The target was 50S ribosomal protein L17 from Saganbacteria, possibly a single domain of it: MRHKRKLKKLGRPTDQRLALLRDGVLALIKYGKIKTTVTRAKEIRKMAEKLLTLGKKGTVASRREAYKKLGDRDSVGKLFEIASRFAERNGGFTRQTKIGVRRGDAVAIASIEFVD

The starting antibody Fv, with heavy (HC) and light (LC) chains each numbered sequentially, was: VH: EVKLVESGGGLVKPGGSLKLSCAASGFTLSGQFMSWVRQTPEKRLEWVATIISEEILMYSLDSVKGRFTFFRDNARNTLYLQMSSLRSEDTAMYFCSRETITESFDYWGQGTLVTVSS VL: DVLMTQTPLSLPVGLGDQASISCRSSQSLKSKLYKNQFEWYLQKPGQSPKLLIYKISNRFSGVPDRFSGSGSGTDFTLKISRVEAEDLGVYYCFQLYHIPYTFGGGTKLEIK

Computed backbone of the complex, before any changes:
């Protein structure tokens, strides 16, 4: 009975969602392009754009804030390196393209990539 | 001490199925980029797939799409490769490897041999 | 797919000799954002491949400084200034810029 009460404190779906978003951003940082569902792509893109804006600031405070999101020093370093290469932009660092539907459940699939 | 151990290889006929395991120790699989690389009998290395998180965030060879399914069990700290519709060209030593954000395959397992033959 | 062509396929050497291995990609491996997506691996007899050089020229942890990598774009070189017995094996180049990621065909470094 008490363990059924645990379903009411499902911070786990929120925690799992945040972990998926972070993993998506880490993958985008590493590979420059990723594929996922359109819904997740929108959220990953939103997080990535915020982090790249922090990277363009380049301050100790912005690194600390990015570290809170990414949890890894090397990932923050890569993020800031990429952000430094967007000298002419103040947003719109990524592009999302719908690329089809997944077989079986017909969920829309998109790619996210950094703009040139 | 990072360690990766593959298992589940064997002899199977064309069209058959196998499930490979990659047990990790010395680090937590959760949040890690993990890859499968295979080595053919001719000693060619082929990158097969990188699994970033659940199946949604992954890349793989086109030739294995629809036939290979990749997943992990974080509670058991184990990465899995479910192979189906196996072909003779899938014959190889299958390695799992860890990737980092700045490097490709920093740690490798010993491999598990898959032989697909009539 | 990007073809990675290694030369030579076999490189006999004496211990203490210098060795040089070339790798060419069929497409450029750089862009404005990603410039150095190229690596070298060594597979010793009976072992798994091990990362040797990443980002074209950076030695992985524990790799002796007699190993050096260089190149850009489509042309890459691995040099060993003084070959030792533990250096024998097959060297593979690897590109991680174009999907699918691809390895070179390998260069066997062996005793003359």
């Amino acid at each position: 009975m008490r363990h059924k009460r645990k379903l009411k404190k499902l911070g786990r779906p929120t925690d799992q969602r945040l972990a998926l978003l972070r993993d998506g951003v880490l993958a985008l940082i590493k590979y420059g392009k990723i594929k996922t569902t359109v819904t997740r792509a929108k959220e990953i893109r939103k997080m990535a754009e915020k982090l790249l804006t922090l990277g363009k600031k380049g301050t100790v405070a912005s690194r600390r804030e990015a570290y809170k999101k990414l949890g890894d020093r090397d990932s923050v370093g890569k993020l800031f390196e990429i952000a430094s290469r967007f000298a002419e932009r103040n947003g719109g660092f990524t592009r999302q393209t719908k690329i089809g539907v997944r077989r079986g459940d017909a969920v829309a699939i998109a790619s996210i990539e950094f703009v040139d | 001490e990072v360690k990766l151990v593959e298992s589940g290889g064997g002899l199977v006929k064309p069209g058959g199925s196998l499930k490979l395991s990659c047990a990790a120790s010395g680090f937590t699989l959760s949040g890690q980029f993990m890859s499968w690389v295979r080595q053919t009998p001719e000693k060619r290395l082929e990158w097969v797939a990188t699994i970033i998180s659940e199946e949604i965030l992954m890349y793989s060879l086109d030739s294995v799409k629809g036939r290979f399914t990749f997943f992990r069990d974080n509670a058991r700290n184990t990465l899995y490769l479910q192979m189906s519709s196996l072909r003779s060209e899938d014959t190889a030593m299958y390695f799992c490897s860890r990737e980092t954000i700045t490097e490709s395959f920093d740690y490798w397992g010993q491999g598990t041999l898959v032989t697909v033959s009539s | 797919d990007v073809l990675m062509t290694q030369t030579p396929l076999s490189l006999p050497v004496g211990l203490g000799d210098q060795a040089s291995i070339s790798c060419r990609s069929s497409q450029s491996l750089k862009s404005k954002l990603y410039k150095n997506q190229f690596e070298w691996y060594l597979q010793k007899p009976g072992q798994s491949p091990k990362l040797l050089i990443y980002k074209i020229s950076n030695r992985f942890s524990g790799v002796p400084d007699r190993f050096s990598g260089s190149g850009s774009g489509t042309d890459f070189t691995l040099k060993i200034s003084r070959v030792e017995a533990e250096d024998l094996g097959v060297y593979y180049c690897f590109q991680l810029y174009h999907i699918p990621y691809t390895f070179g065909g390998g260069t066997k470094l062996e005793i003359k």

All structures and binding outcomes were computed predictions, and none was tested experimentally.

The interaction made by the HC I56S + HC I101Q + LC L33Q mutant was predicted to be far weaker than that of the starting design. HC I56 had rested against R40 (residues without a chain label are the target's), HC I101 against K30, D74, S75 and K78, and LC L33 against R85, F86 and F114. With all three made polar, no reliable binding pose emerged, perhaps because too much nonpolar contact was lost.

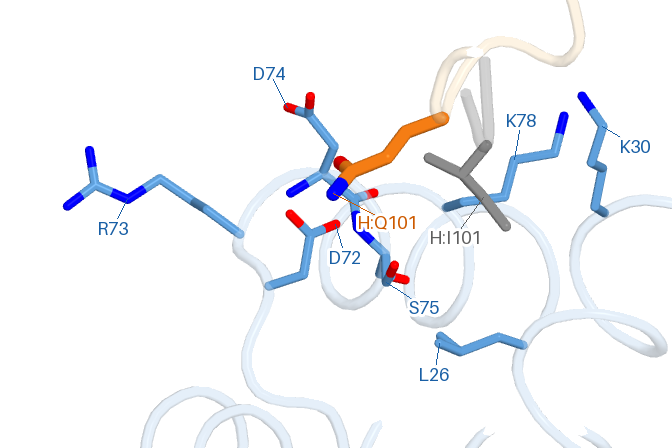
HC I101Q overlaid on the earlier pose near K30, D74, S75 and K78, with the old side chain gray, the new one orange and target residues blue. In every panel, a dashed line is a polar contact in that particular model; the text counts only contacts that most of the models share.

With HC I52Q + HC Y59W + HC E103V, the predicted hold on the target was essentially unchanged. HC Q52 added a hydrogen bond to the D23 backbone, while HC W59 stayed against Y31 and exchanged a bond to the K33 backbone for contact with I34. HC V103 still bonded to K30 through its main chain. Gains and losses may have cancelled, and the starting design remained the running best.

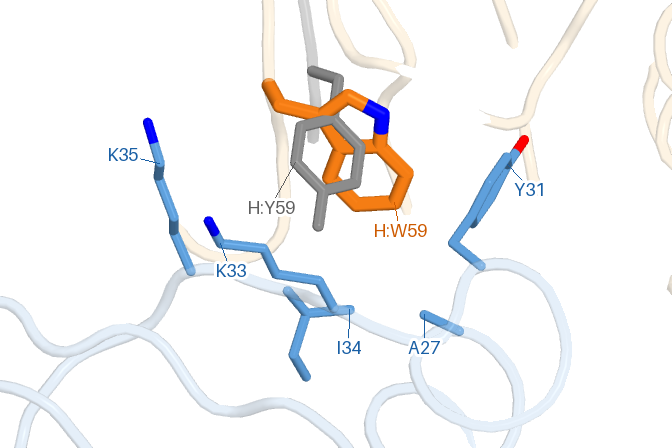
HC Y59W beside Y31, K33 and I34.

The LC Y34Q mutant was expected to lose affinity. The tyrosine in CDR-L1 had hydrogen-bonded to the backbone of I29 and G32 and lain against I82 and F114. Glutamine made only a bond to the K30 backbone, suggesting that this site needed a ring for nonpolar contact as well as a polar tip.

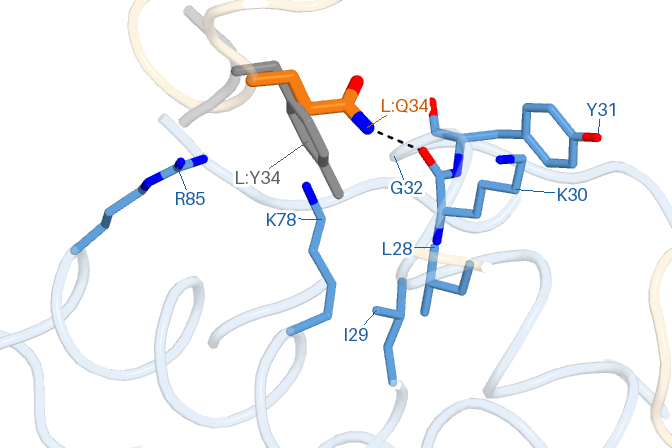
LC Y34Q near I29, K30 and G32.

HC E99D improved predicted binding and became the running best. The glutamate in CDR-H3 had touched K30 and hydrogen-bonded to Y31, whereas aspartate formed a salt bridge with K30. The shorter side chain probably placed the same charge better. Nearby, HC T102 gained a hydrogen bond to D74.

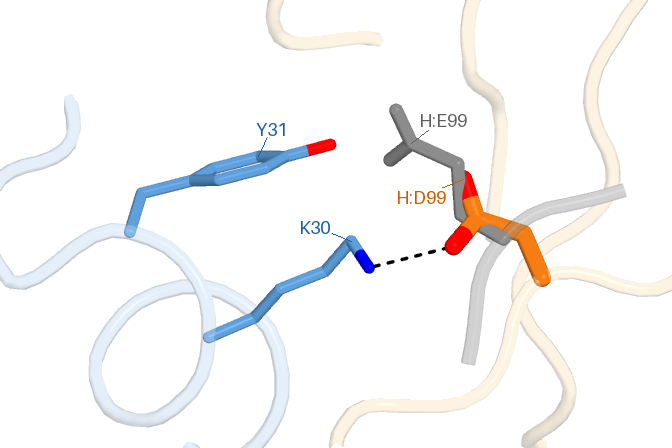
HC E99D beside K30 and Y31.

The interaction made by the HC S53K + HC T102R + LC K35E mutant lost much of its predicted strength against the running best. HC K53 reached D23, and LC E35 replaced a like-charge encounter with R85 by a salt bridge. However, HC R102 lacked the threonine's hydrogen bond to D74, and LC Y34 lost its bond to the G32 backbone. These losses may have outweighed the better charge pairing.

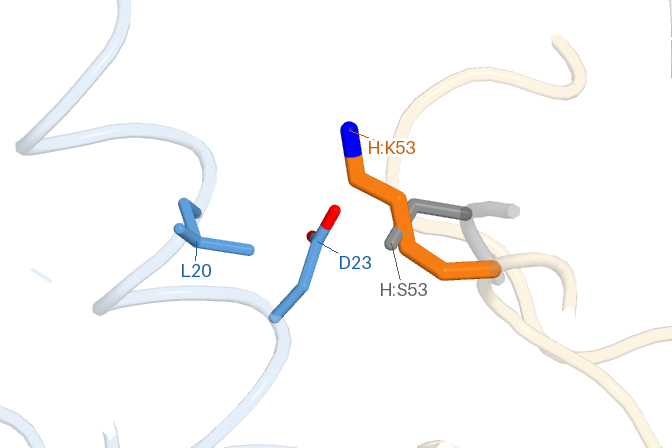
HC S53K near L20 and D23.

With HC G31H + LC K32R + LC Y101L, the modelled hold on the target tightened, and this mutant became the running best. Where glycine had only grazed the target, HC H31 met A19 and R22 and hydrogen-bonded to D23. LC K32 had bonded to R85 through its main chain; arginine instead bonded to the backbone of R85 and V115 and engaged D116. LC L101 gave up the tyrosine's contact with Y31. The added polar contacts plausibly explained the gain, although no substitution was tested alone.

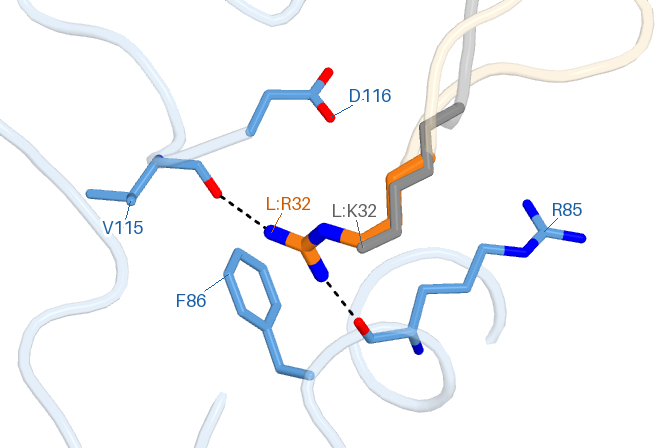
LC K32R with R85, F86, V115 and D116.

The HC T50K + HC I56L + LC L33I mutant was predicted to lose a great deal of affinity. HC K50 made fuller contact with Y31, but HC L56 left G24 and R40 for D23. LC I33 gained I82 while losing F114 and D116. Leucine and isoleucine differ only in branching, so shape may have mattered at these sites, though the added lysine could also have been responsible.

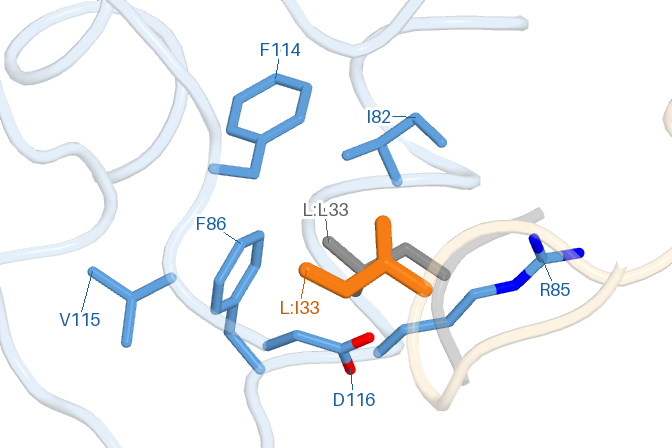
LC L33I among I82, R85, F86 and F114.

LC Y34G sharply weakened predicted binding. In the running best, the tyrosine bonded to the backbone of L28, I29 and G32 and nestled against K78, I82 and F114. Glycine kept none of this and merely brushed R85. Together with the milder loss from glutamine, this pointed to the tyrosine as an anchor.

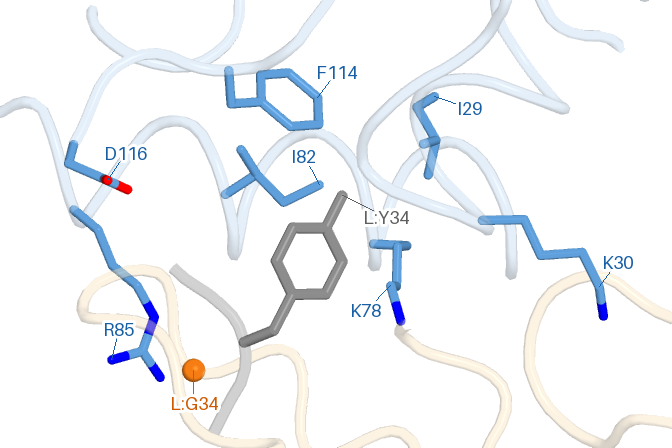
LC Y34G near I29, K78, I82 and F114.

The interaction made by the LC Y97L mutant kept about the predicted strength of the running best, which was retained. This CDR-L3 tyrosine had only skimmed D116, and leucine made no lasting contact. Neighboring contacts with D116 shifted, but the position itself appeared to contribute little.

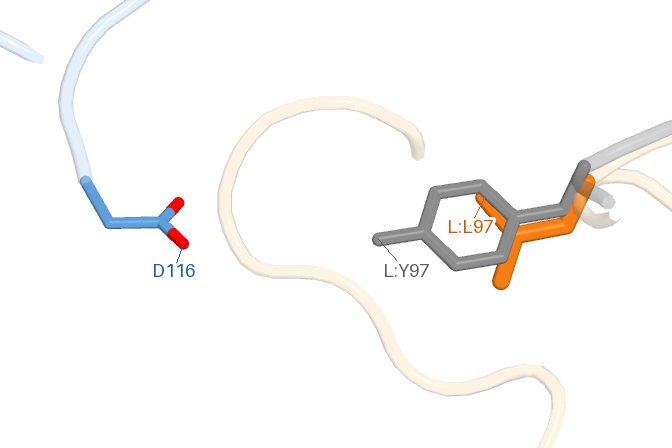
LC Y97L near D116.

With HC I52L + HC I101R + LC K55P, the computed hold on the target loosened greatly. HC L52 kept D23 but lost L26, and LC P55 dropped a marginal contact with E81. HC R101 reached L26 and formed a salt bridge with D72, abandoning the isoleucine's contacts with K30, D74, S75 and K78. The new ion pair apparently did not compensate for the lost packing.

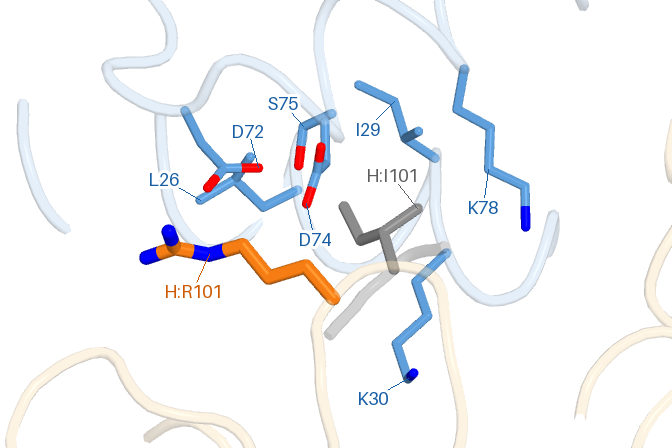
HC I101R among K30, D72, S75 and K78.

The HC T102Y + HC E103K + LC L96R mutant was expected to keep roughly the affinity of the running best, and was not adopted. HC Y102 traded the threonine's hydrogen bonds to D74 for packing against D74 and K78 and a bond to the K78 backbone, seemingly an even exchange. At two positions previously without stable contacts, HC K103 grazed D74 and LC R96 brought a like charge near K30.

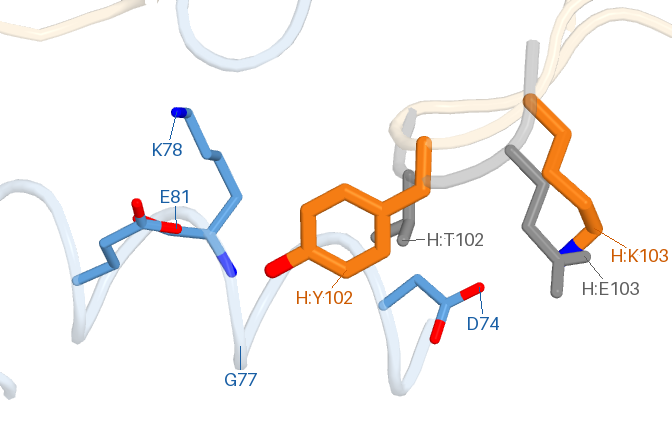
HC T102Y and HC E103K near D74 and K78.

HC T102Y + LC K30S + LC I99F had no clear effect on predicted binding, and the running best stood. HC Y102 again replaced the bonds to D74, this time also bonding to E81. LC F99 kept the isoleucine's contact with Y31 and added K33, while LC position 30 stayed clear of the target. Lost contacts elsewhere, including HC I56 with R40, may have offset the additions.

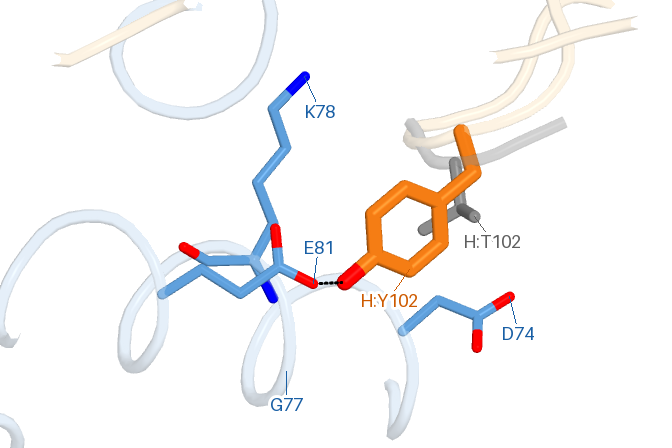
HC T102Y with D74, K78 and E81.

The interaction made by the LC S31Y + LC R32H + LC L33F mutant lost predicted strength against the running best. LC Y31 lacked the serine's hydrogen bond to D116, and LC H32 touched F114 and D116 without the arginine's bonds. LC F33 retained much of the leucine's packing but not its main-chain bond to R85. Three new rings may have crowded the loop, since LC Y34 also lost its bonds to L28 and G32.

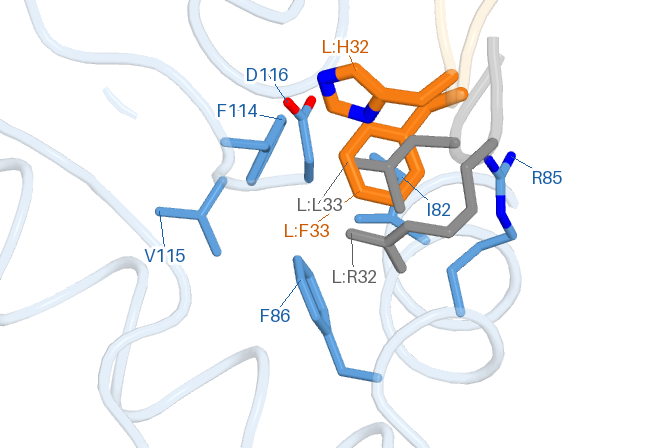
LC L33F and LC R32H near R85, F86, F114 and D116.

With HC I56A + LC S31T + LC L33R, the predicted hold on the target loosened. HC A56 lost the packing against L20 and G24 and only brushed R40, while LC T31 no longer bonded to D116. LC R33 gained a salt bridge with E88 and a bond to the V115 backbone, but left F114 and sat near the positive R89. Again, new charge pairs seemed not to repay lost packing.

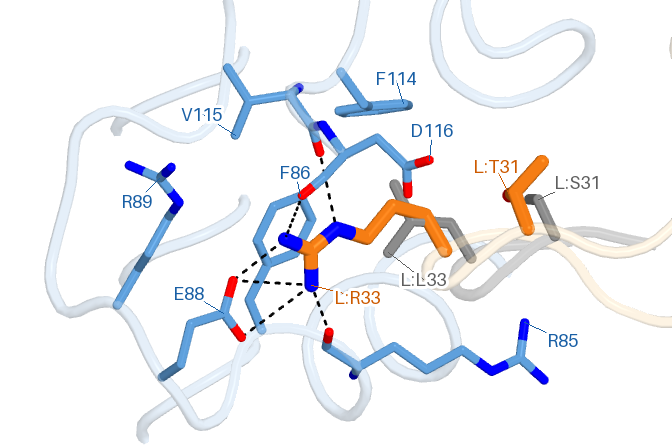
LC L33R and LC S31T near E88, R89, F114 and D116.

The HC H31L + LC L33K + LC Y34W mutant was predicted to lose much of its affinity. HC L31 could not hydrogen-bond to D23 and scarcely reached R22, and LC K33 paired with E88 but lost F114. LC W34 still lay against I82 and F114 but made none of the tyrosine's bonds to the target backbone. A ring alone may therefore have been insufficient, although the three effects could not be separated.

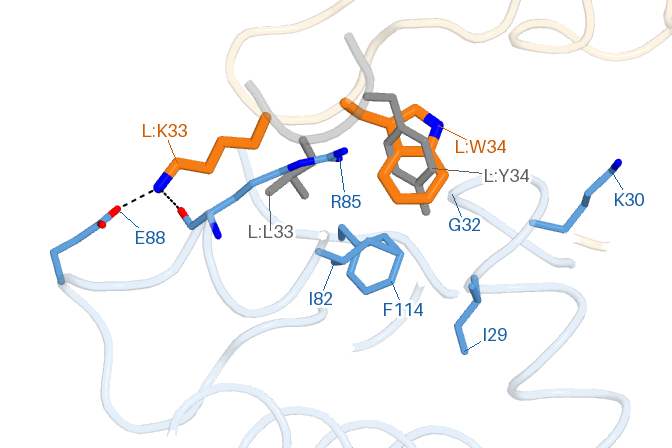
LC Y34W and LC L33K near I29, G32, E88 and F114.

The best design overall carried HC G31H + HC E99D + LC K32R + LC Y101L and was predicted to bind far better than the starting design, with a confidently modelled interface: VH: EVKLVESGGGLVKPGGSLKLSCAASGFTLSHQFMSWVRQTPEKRLEWVATIISEEILMYSLDSVKGRFTFFRDNARNTLYLQMSSLRSEDTAMYFCSRDTITESFDYWGQGTLVTVSS VL: DVLMTQTPLSLPVGLGDQASISCRSSQSLKSRLYKNQFEWYLQKPGQSPKLLIYKISNRFSGVPDRFSGSGSGTDFTLKISRVEAEDLGVYYCFQLYHIPLTFGGGTKLEIK

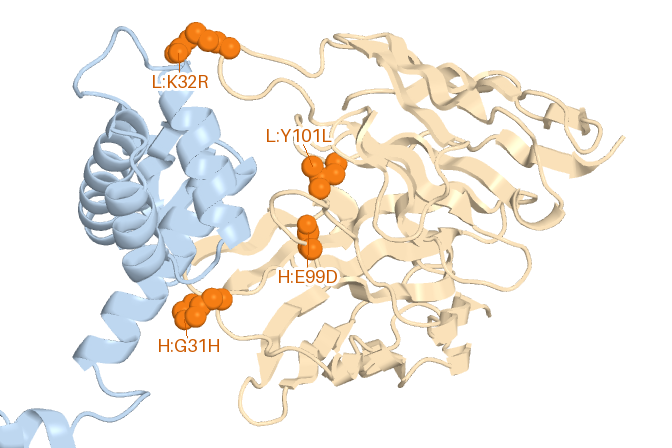
The final complex, with the target pale blue, the binder pale orange and side chains differing from the start as orange spheres.

The predictions favored a binder that gripped the target around K30 from both chains. The clearest preferences, each isolated by a single substitution, were aspartate at HC 99 to pair with K30 and tyrosine at LC 34 to bond to the backbone of L28, I29 and G32 while covering I82 and F114. Evidence from combined substitutions favored histidine at HC 31 facing D23, and serine and arginine at LC 31 and 32 facing the target's C-terminal residues. It also favored keeping aliphatic side chains: isoleucine at HC 56 against L20, G24 and R40, isoleucine at HC 101 against K30, S75 and K78, and leucine at LC 33 against F86 and F114.

Every mutant that altered one of those three aliphatic residues was predicted to bind less well, even when the replacement was an isomer or formed a salt bridge. LC 97 and, in combinations, HC 59, HC 103 and tyrosine at HC 102 left more room for change. The predictions argued chiefly against replacing LC Y34 and against giving up close packing or hydrogen bonds for an extra charge pair.